# Sequence variants of a minibinder against a pyridoxamine 5'-phosphate oxidase family protein

The target is a pyridoxamine 5'-phosphate oxidase family protein from Bacillota.

Target sequence: MNTHEILKVLQEDIHTVIIATTDQKGYPYTCAIDMMLLEDESLYFLTARGKAFYNRLMKQSHIALTGLKGEDTMSSVAISLQGTVKNIGHERLDEIFEKILI

Starting binder sequence: SLEKKMLRILREIAKEDGDIILFIPTPKKGAKGKKKEANATVSKVGFASKKKPTPVEAVRRNLLQDSPALAERFLKELN

Predicted starting complex, target first:
């Protein structure tokens, strides 16, 4: 599968992924995040400022994520990949809300 | 409706306290020429089925998870 196909499965079929982040000492943390939008080979998601998760992303942007797709044990797929995050603030918030509610 | 009320409250919380984060996959290293593949693993696994979240459920999880203050605000404004 190419990058676009992988991201499309994560957004359209899987939705909820587990994101692994690290603190500055290298300790790992995980949480569930719902992928909200795929645009230009980037996945978009919302989070709140001031949470430990948010602060870890701002201090160390390299993350991994895992998504699980399947309806039964014979057809299930797991996708794991690494990447970086970029905070684009809240200026496009209304635009992104309108796109996900379609 | 209840869903529309929840969405309105969640959008206000997002406006005040939320940021949009992009996830950008890392290209496969060492490839000559064009680097179109992500550094990813795809595996067959066994799982129980699960339902997809609605947009309201997704926003609620992403904003309120691990934030007692925002969760309390949301519930107060909903009721």
């Amino acid at each position: 599968m190419n990058t676009h196909e992988i991201l499309k499965v994560l957004q359209e079929d899987i939705h909820t992924v587990i994101i692994a982040t690290t603190d500055q000492k290298g300790y790992p943390y995980t949480c569930a995040i719902d992928m909200m939008l795929l645009e230009d080979e980037s996945l978009y998601f919302l989070t709140a400022r001031g949470k430990a998760f948010y602060n870890r992303l701002m201090k160390q942007s390299h993350i991994a994520l895992t998504g699980l797709k399947g309806e039964d044990t014979m057809s299930s797929v797991a996708i794991s990949l690494q990447g970086t995050v970029k905070n684009i603030g809240h200026e496009r918030l209304d635009e992104i809300f309108e796109k996900i509610l379609i | 409706s209840l869903e529309k009320k929840m969405l309105r409250i969640l959008r206000e919380i997002a406006k005040e306290d939320g940021d949009i984060i992009l996830f950008i996959p890392t290209p496969k290293k060492g490839a000559k020429g064009k680097k179109k593949e992500a550094n990813a693993t795809v595996s067959k696994v066994g799982f129980a089925s699960k339902k997809k979240p609605t947009p309201v459920e997704a926003v609620r999880r992403n904003l309120l998870q691990d934030s007692p203050a925002l969760a309390e605000r949301f519930l107060k404004e909903l009721n």

All structures and binding effects described here are computed, not measured.

(1) The candidate p.Ile20Val/Leu22Glu/Ser49Gly is predicted to improve binding. Binder Glu22 gives up leucine's contact with target Ile88 but hydrogen-bonds to target Ser42 and Tyr44, whose hydroxyls suit a polar neighbour. On the same binder strand, Val20 loses target Leu46, while loop residue Gly49 gains a backbone hydrogen bond with target Gly70. No swap can be credited alone, and all three enter the parent sequence, the best design so far.

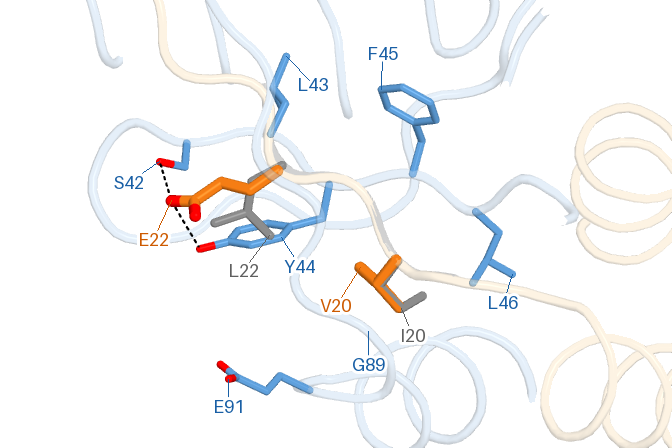
Binder p.Ile20Val/Leu22Glu near target Ser42, Tyr44 and Leu46, with old side chains gray, new ones orange and target residues blue. Only one of the repeated predictions is pictured each time, with dashes for its possible hydrogen bonds; the text follows the consensus of the predictions, so the two can differ.

(2) With p.Gln65Glu, predicted affinity is about the same. Glutamate cannot donate the hydrogen bond that this binder loop residue made to the backbone of target Ala32, though its own backbone still bonds to target Lys51. The lost bond appears dispensable. The parent sequence stays.

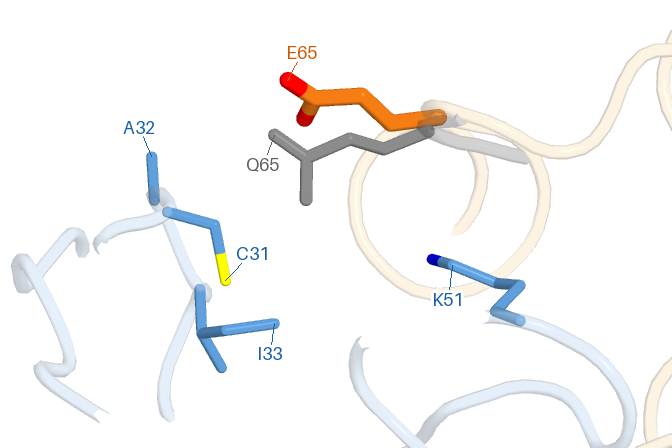
Binder p.Gln65Glu beside target Ala32 and Lys51.

(3) The candidate p.Leu7Ala/Glu16Tyr/Asp19Asn/Gly46Leu comes out behind in the prediction and is dropped. In the binder's first strand, neutral Asn19 trades the salt bridge with target Arg49 for a hydrogen bond and no longer hydrogen-bonds to target Tyr54. In its first helix, Ala7 largely loses contact with target Leu101. Either loss could matter, while contacts at binder positions 16 and 46 are unchanged.

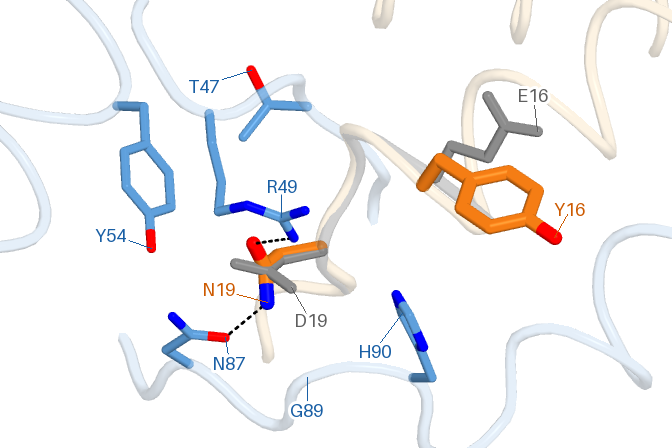
Binder p.Glu16Tyr/Asp19Asn with target Arg49, Tyr54 and Asn87.

(4) The swap p.Ser67Gln is predicted to be harmless but no help. The longer binder loop residue stays against target Lys51 and reaches target Gly50, hydrogen-bonding to its backbone. Binder Gln65 meanwhile loses its bond to target Ala32. The rearranged contacts bring no evident advantage, and the swap is not kept.

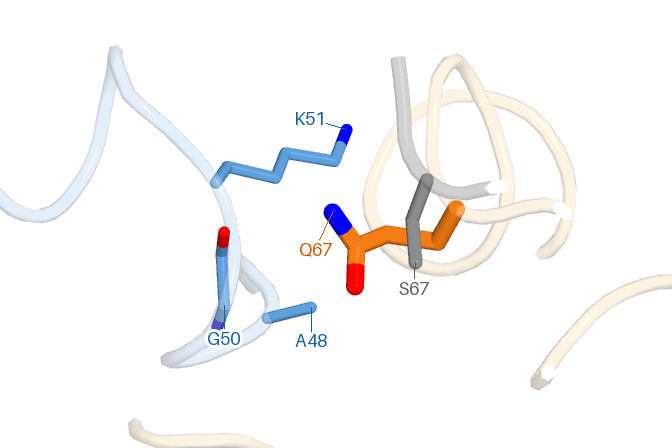
Binder p.Ser67Gln next to target Gly50 and Lys51.

(5) The modelled interaction gets much weaker with p.Lys15His/Glu16Tyr/Phe23Leu/Asn62Tyr. Binder Phe23 fills a largely hydrophobic pocket, and the smaller leucine loses target Leu65, Leu81, Gln82 and Gly83 there while gaining Phe45. In the binder's second helix, Tyr62 makes no lasting contact, whereas asparagine hydrogen-bonded to the backbones of target Asp34 and Leu46. Binder residues 15 and 16 also lose backbone bonds, so the cause may be shared. Nothing is retained.

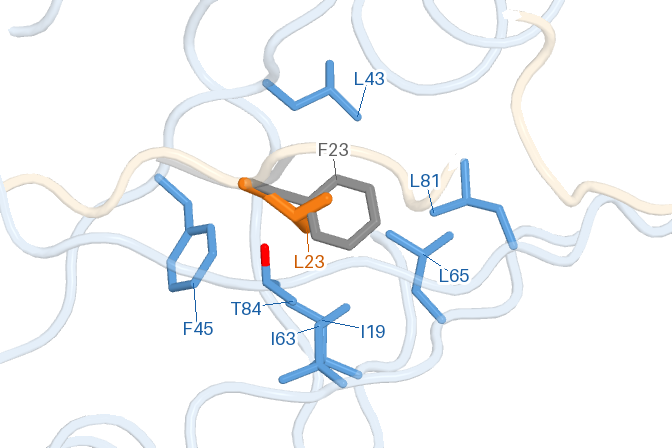
Binder p.Phe23Leu among target Leu43, Phe45, Ile63, Leu65 and Leu81.

(6) Predicted affinity is higher for p.Lys15Arg/Asp17Asn/Gln65Glu/Ser67Gln, which becomes the parent sequence. Arg15, in the binder's first helix, lies against target Leu93 and forms a salt bridge with Asp94, and binder Arg11 gains one with target Glu98. Binder Asn17 preserves the backbone bond to target Arg49. Since the swaps at 65 and 67 were each neutral alone, Arg15 is a plausible contributor, though it is not tested separately.

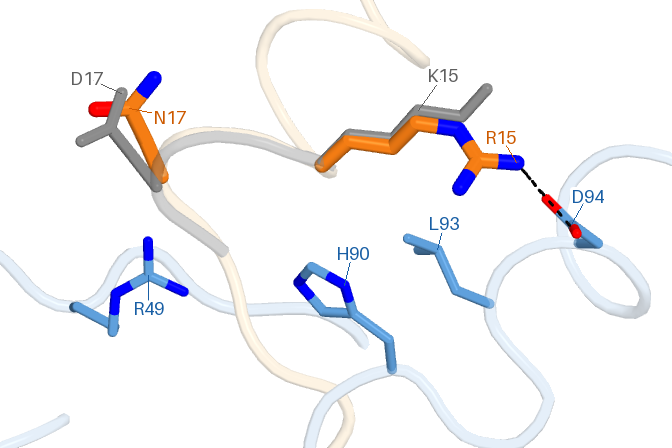
Binder p.Lys15Arg/Asp17Asn with target Arg49, Leu93 and Asp94.

(7) The combination p.Leu7Glu/Asn17Arg/Glu22Trp/Phe23Thr is predicted to impair binding severely and is discarded. Small, polar Thr23 in the binder keeps its backbone bond to target Leu43 but loses Ile63, Leu65 and Leu81. Binder Glu7 also puts a charge against target Leu101. Binder Trp22 and Arg17 retain their predecessors' hydrogen bonds, so the underfilled pocket seems a likelier cause.

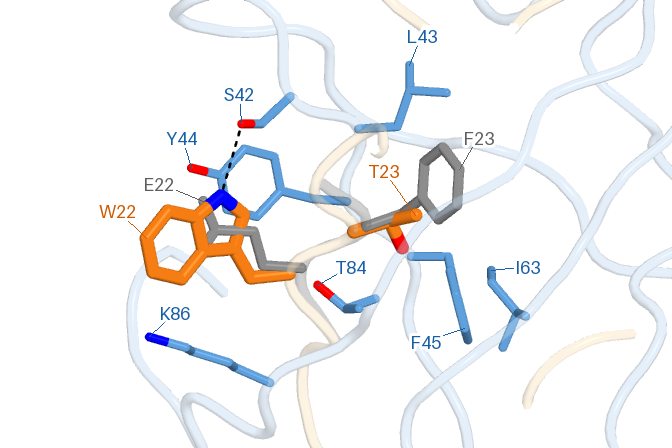
Binder p.Glu22Trp/Phe23Thr near target Ser42, Leu43, Tyr44 and Ile63.

(8) The single swap p.Lys50Ala comes out ahead in the prediction and joins the parent sequence. Neither lysine nor alanine at this binder loop position touches the target consistently. The gain belongs to this swap, but the contacts do not explain it.

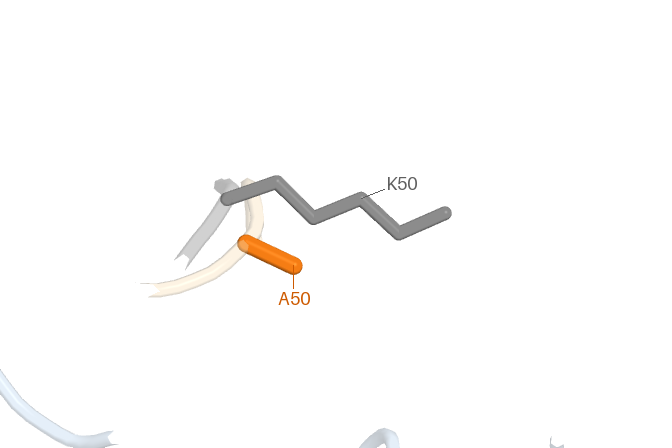
Binder p.Lys50Ala, with no target residue near enough to be drawn.

(9) For p.Leu10Phe/Ala14Ser/Asn17Tyr/Glu57Asp, predicted affinity is lower, and the parent sequence stands. Binder Phe10 now rests on target Phe97, and binder Ser14 adds target Leu93 to its neighbours Leu46 and Phe97. The other swaps leave their contacts unchanged. Lost contacts therefore offer no explanation, although a serine hydroxyl may be costly in such nonpolar surroundings.

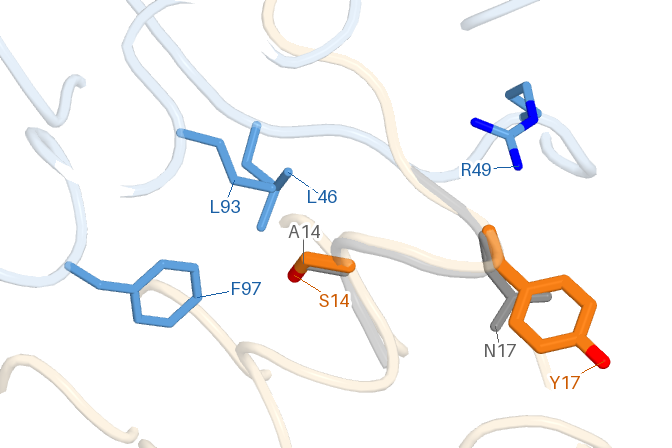
Binder p.Ala14Ser/Asn17Tyr with target Leu46, Arg49, Leu93 and Phe97.

(10) The swap p.Glu22Gln leaves the modelled interaction about as strong as before and is not adopted. Binder Gln22 keeps the hydrogen bonds to target Ser42 and Tyr44 and the backbone pairing with Lys86, suggesting that this site does not require a negative charge.

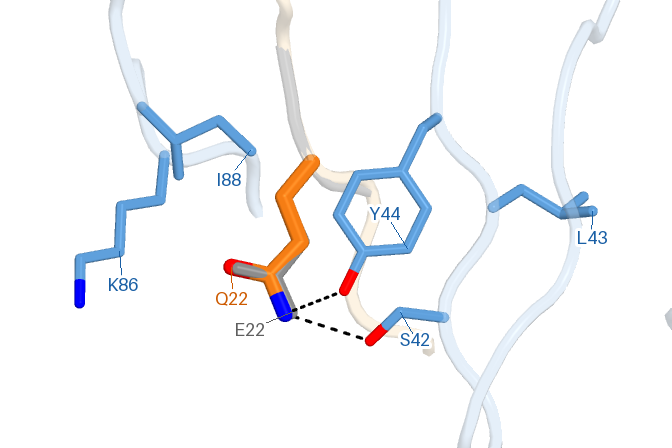
Binder p.Glu22Gln beside target Ser42, Tyr44 and Lys86.

(11) The candidate p.Arg15Glu/Phe23Ile/Glu37Asp/Pro55Gly is predicted to be harmful and is set aside. Binder Glu15 loses target Leu93 and the salt bridge to Asp94, whose charge it now shares. Branched Ile23 in the binder meets target Met35 and Phe45 but no longer reaches Ile63, Leu65 or Leu81. Binder Gly55 only grazes target Ile100, where proline rested. Any of these losses may contribute.

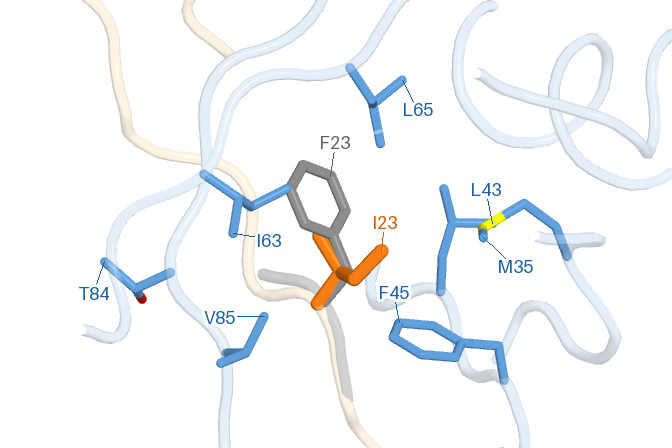
Binder p.Phe23Ile among target Met35, Leu43, Phe45, Ile63 and Leu65.

(12) Predicted affinity hardly moves with p.Glu22Asn, and the parent sequence is unchanged. The shorter binder side chain still hydrogen-bonds to target Ser42 and touches Tyr44 without bonding to it. The hydrogen bond to target Tyr44 thus seems optional.

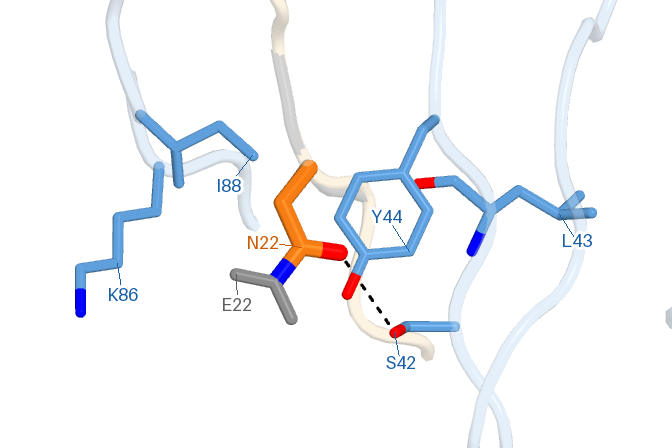
Binder p.Glu22Asn beside target Ser42 and Tyr44.

(13) The candidate p.Glu22Arg/Glu37Gln/Ala58Pro comes out far behind in the prediction and is not kept. Contacts explain little: binder Arg22 still bonds to target Ser42 and Tyr44, and binder Pro58 still meets target Asp34, although binder Pro55 loses target Ile100. The new proline may distort the binder's second helix, or the charge reversal at binder position 22 may be unfavorable.

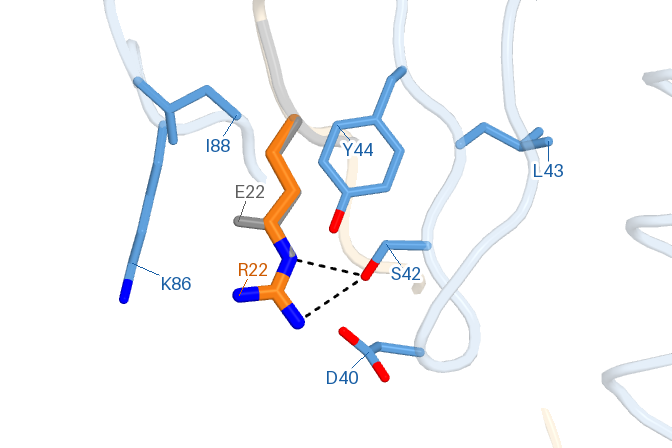
Binder p.Glu22Arg near target Ser42, Tyr44 and Lys86.

(14) With p.Lys34Tyr/Gly46Thr/Leu63Met, predicted affinity is much lower. Leu63, in the binder's second helix, sits against target Leu46 and Ala48, whereas methionine finds no stable contact, and neighbouring binder Asn62 loses target Met36. The swapped loop residues had little or no contact to lose, which points tentatively to Met63, though replacing a glycine could also strain its loop. The parent sequence is retained.

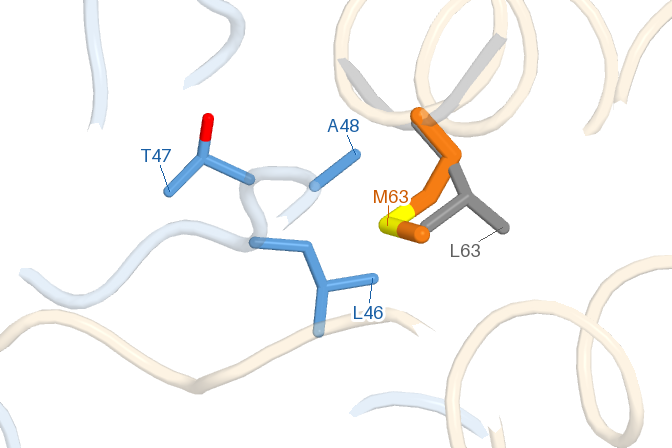
Binder p.Leu63Met with target Leu46, Thr47 and Ala48.

(15) The modelled interaction gets weaker with p.Val20Ala/Glu22Leu/Gln67Asn, so none of these is carried forward. Binder Ala20 keeps its backbone pairing but loses target Tyr44, Leu93 and Ile96. Binder Leu22 cannot hydrogen-bond to the hydroxyls of target Ser42 and Tyr44, and binder Asn67 withdraws from target Gly50 and Lys51. Reduced burial and lost polar bonds may both count.

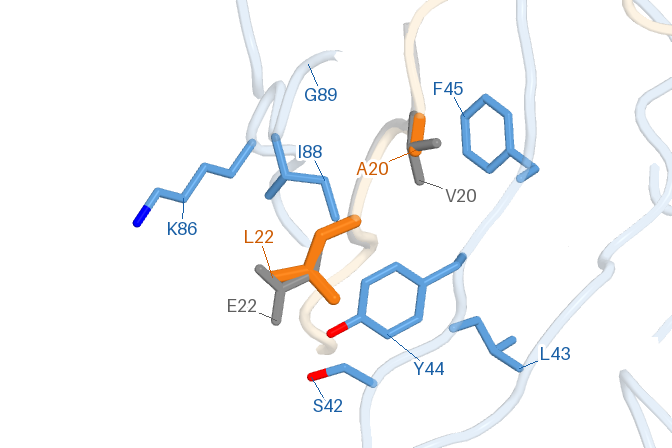
Binder p.Val20Ala/Glu22Leu near target Ser42, Tyr44 and Ile88.

(16) The candidate p.Arg11His/Asp19Ser/Val45Leu/Glu65Ser is predicted to impair binding and is dropped. Binder Ser19 retains only its backbone bond to target Thr47, losing the Arg49 salt bridge and the hydrogen bonds to Tyr54 and Asn87. Binder His11 replaces salt bridges to target Asp94 and Glu98 with a hydrogen bond to Asp94. These losses probably outweigh new contacts from binder Leu45 to target Leu68 and from binder Ser65 to target Lys51.

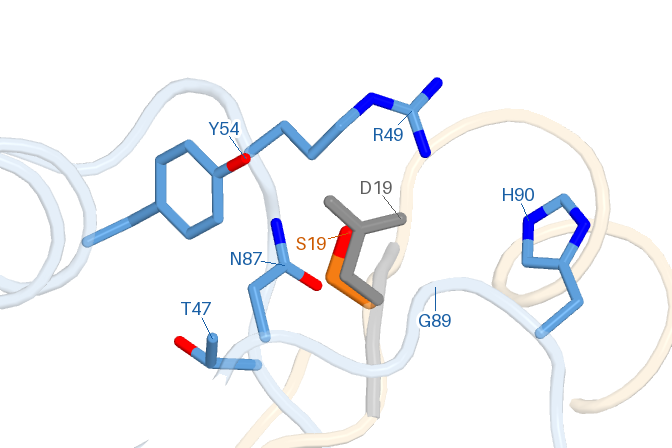
Binder p.Asp19Ser with target Thr47, Arg49, Tyr54 and Asn87.

The best design overall is candidate 8, which comes out far ahead of the start in the prediction. It carries p.Lys15Arg/Asp17Asn/Ile20Val/Leu22Glu/Ser49Gly/Lys50Ala/Gln65Glu/Ser67Gln.

Final binder sequence: SLEKKMLRILREIARENGDVIEFIPTPKKGAKGKKKEANATVSKVGFAGAKKPTPVEAVRRNLLEDQPALAERFLKELN

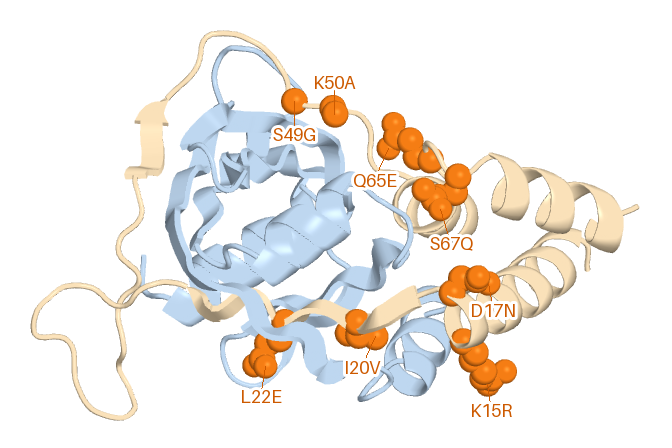
The final complex, with the target pale blue, the binder pale orange and side chains that differ from the start as orange spheres.

The predictions favor a binder whose strands, around positions 19–24 and 41–43, pair with the target's backbone. Along the first strand, they favor aspartate at 19 facing target Arg49, a branched hydrophobic residue at 20, a polar residue such as glutamate, glutamine or asparagine at 22, and phenylalanine at 23 reaching target Ile63, Leu65 and Leu81. In the binder's helices, they favor arginines at 11 and 15 facing the target's acidic Asp94 and Glu98 patch, a small nonpolar residue at 14, asparagine at 62 for bonding to the target backbone, and leucine at 63. Alanine is preferred to lysine at binder position 50, for reasons that remain unclear.

The predictions disfavor candidates that shrink binder residues 20 or 23, remove the salt bridges at 11, 15 or 19, put proline at 58, or place tyrosine at 62 or methionine at 63. These cautions all rest on combined swaps, so each position's share remains an inference.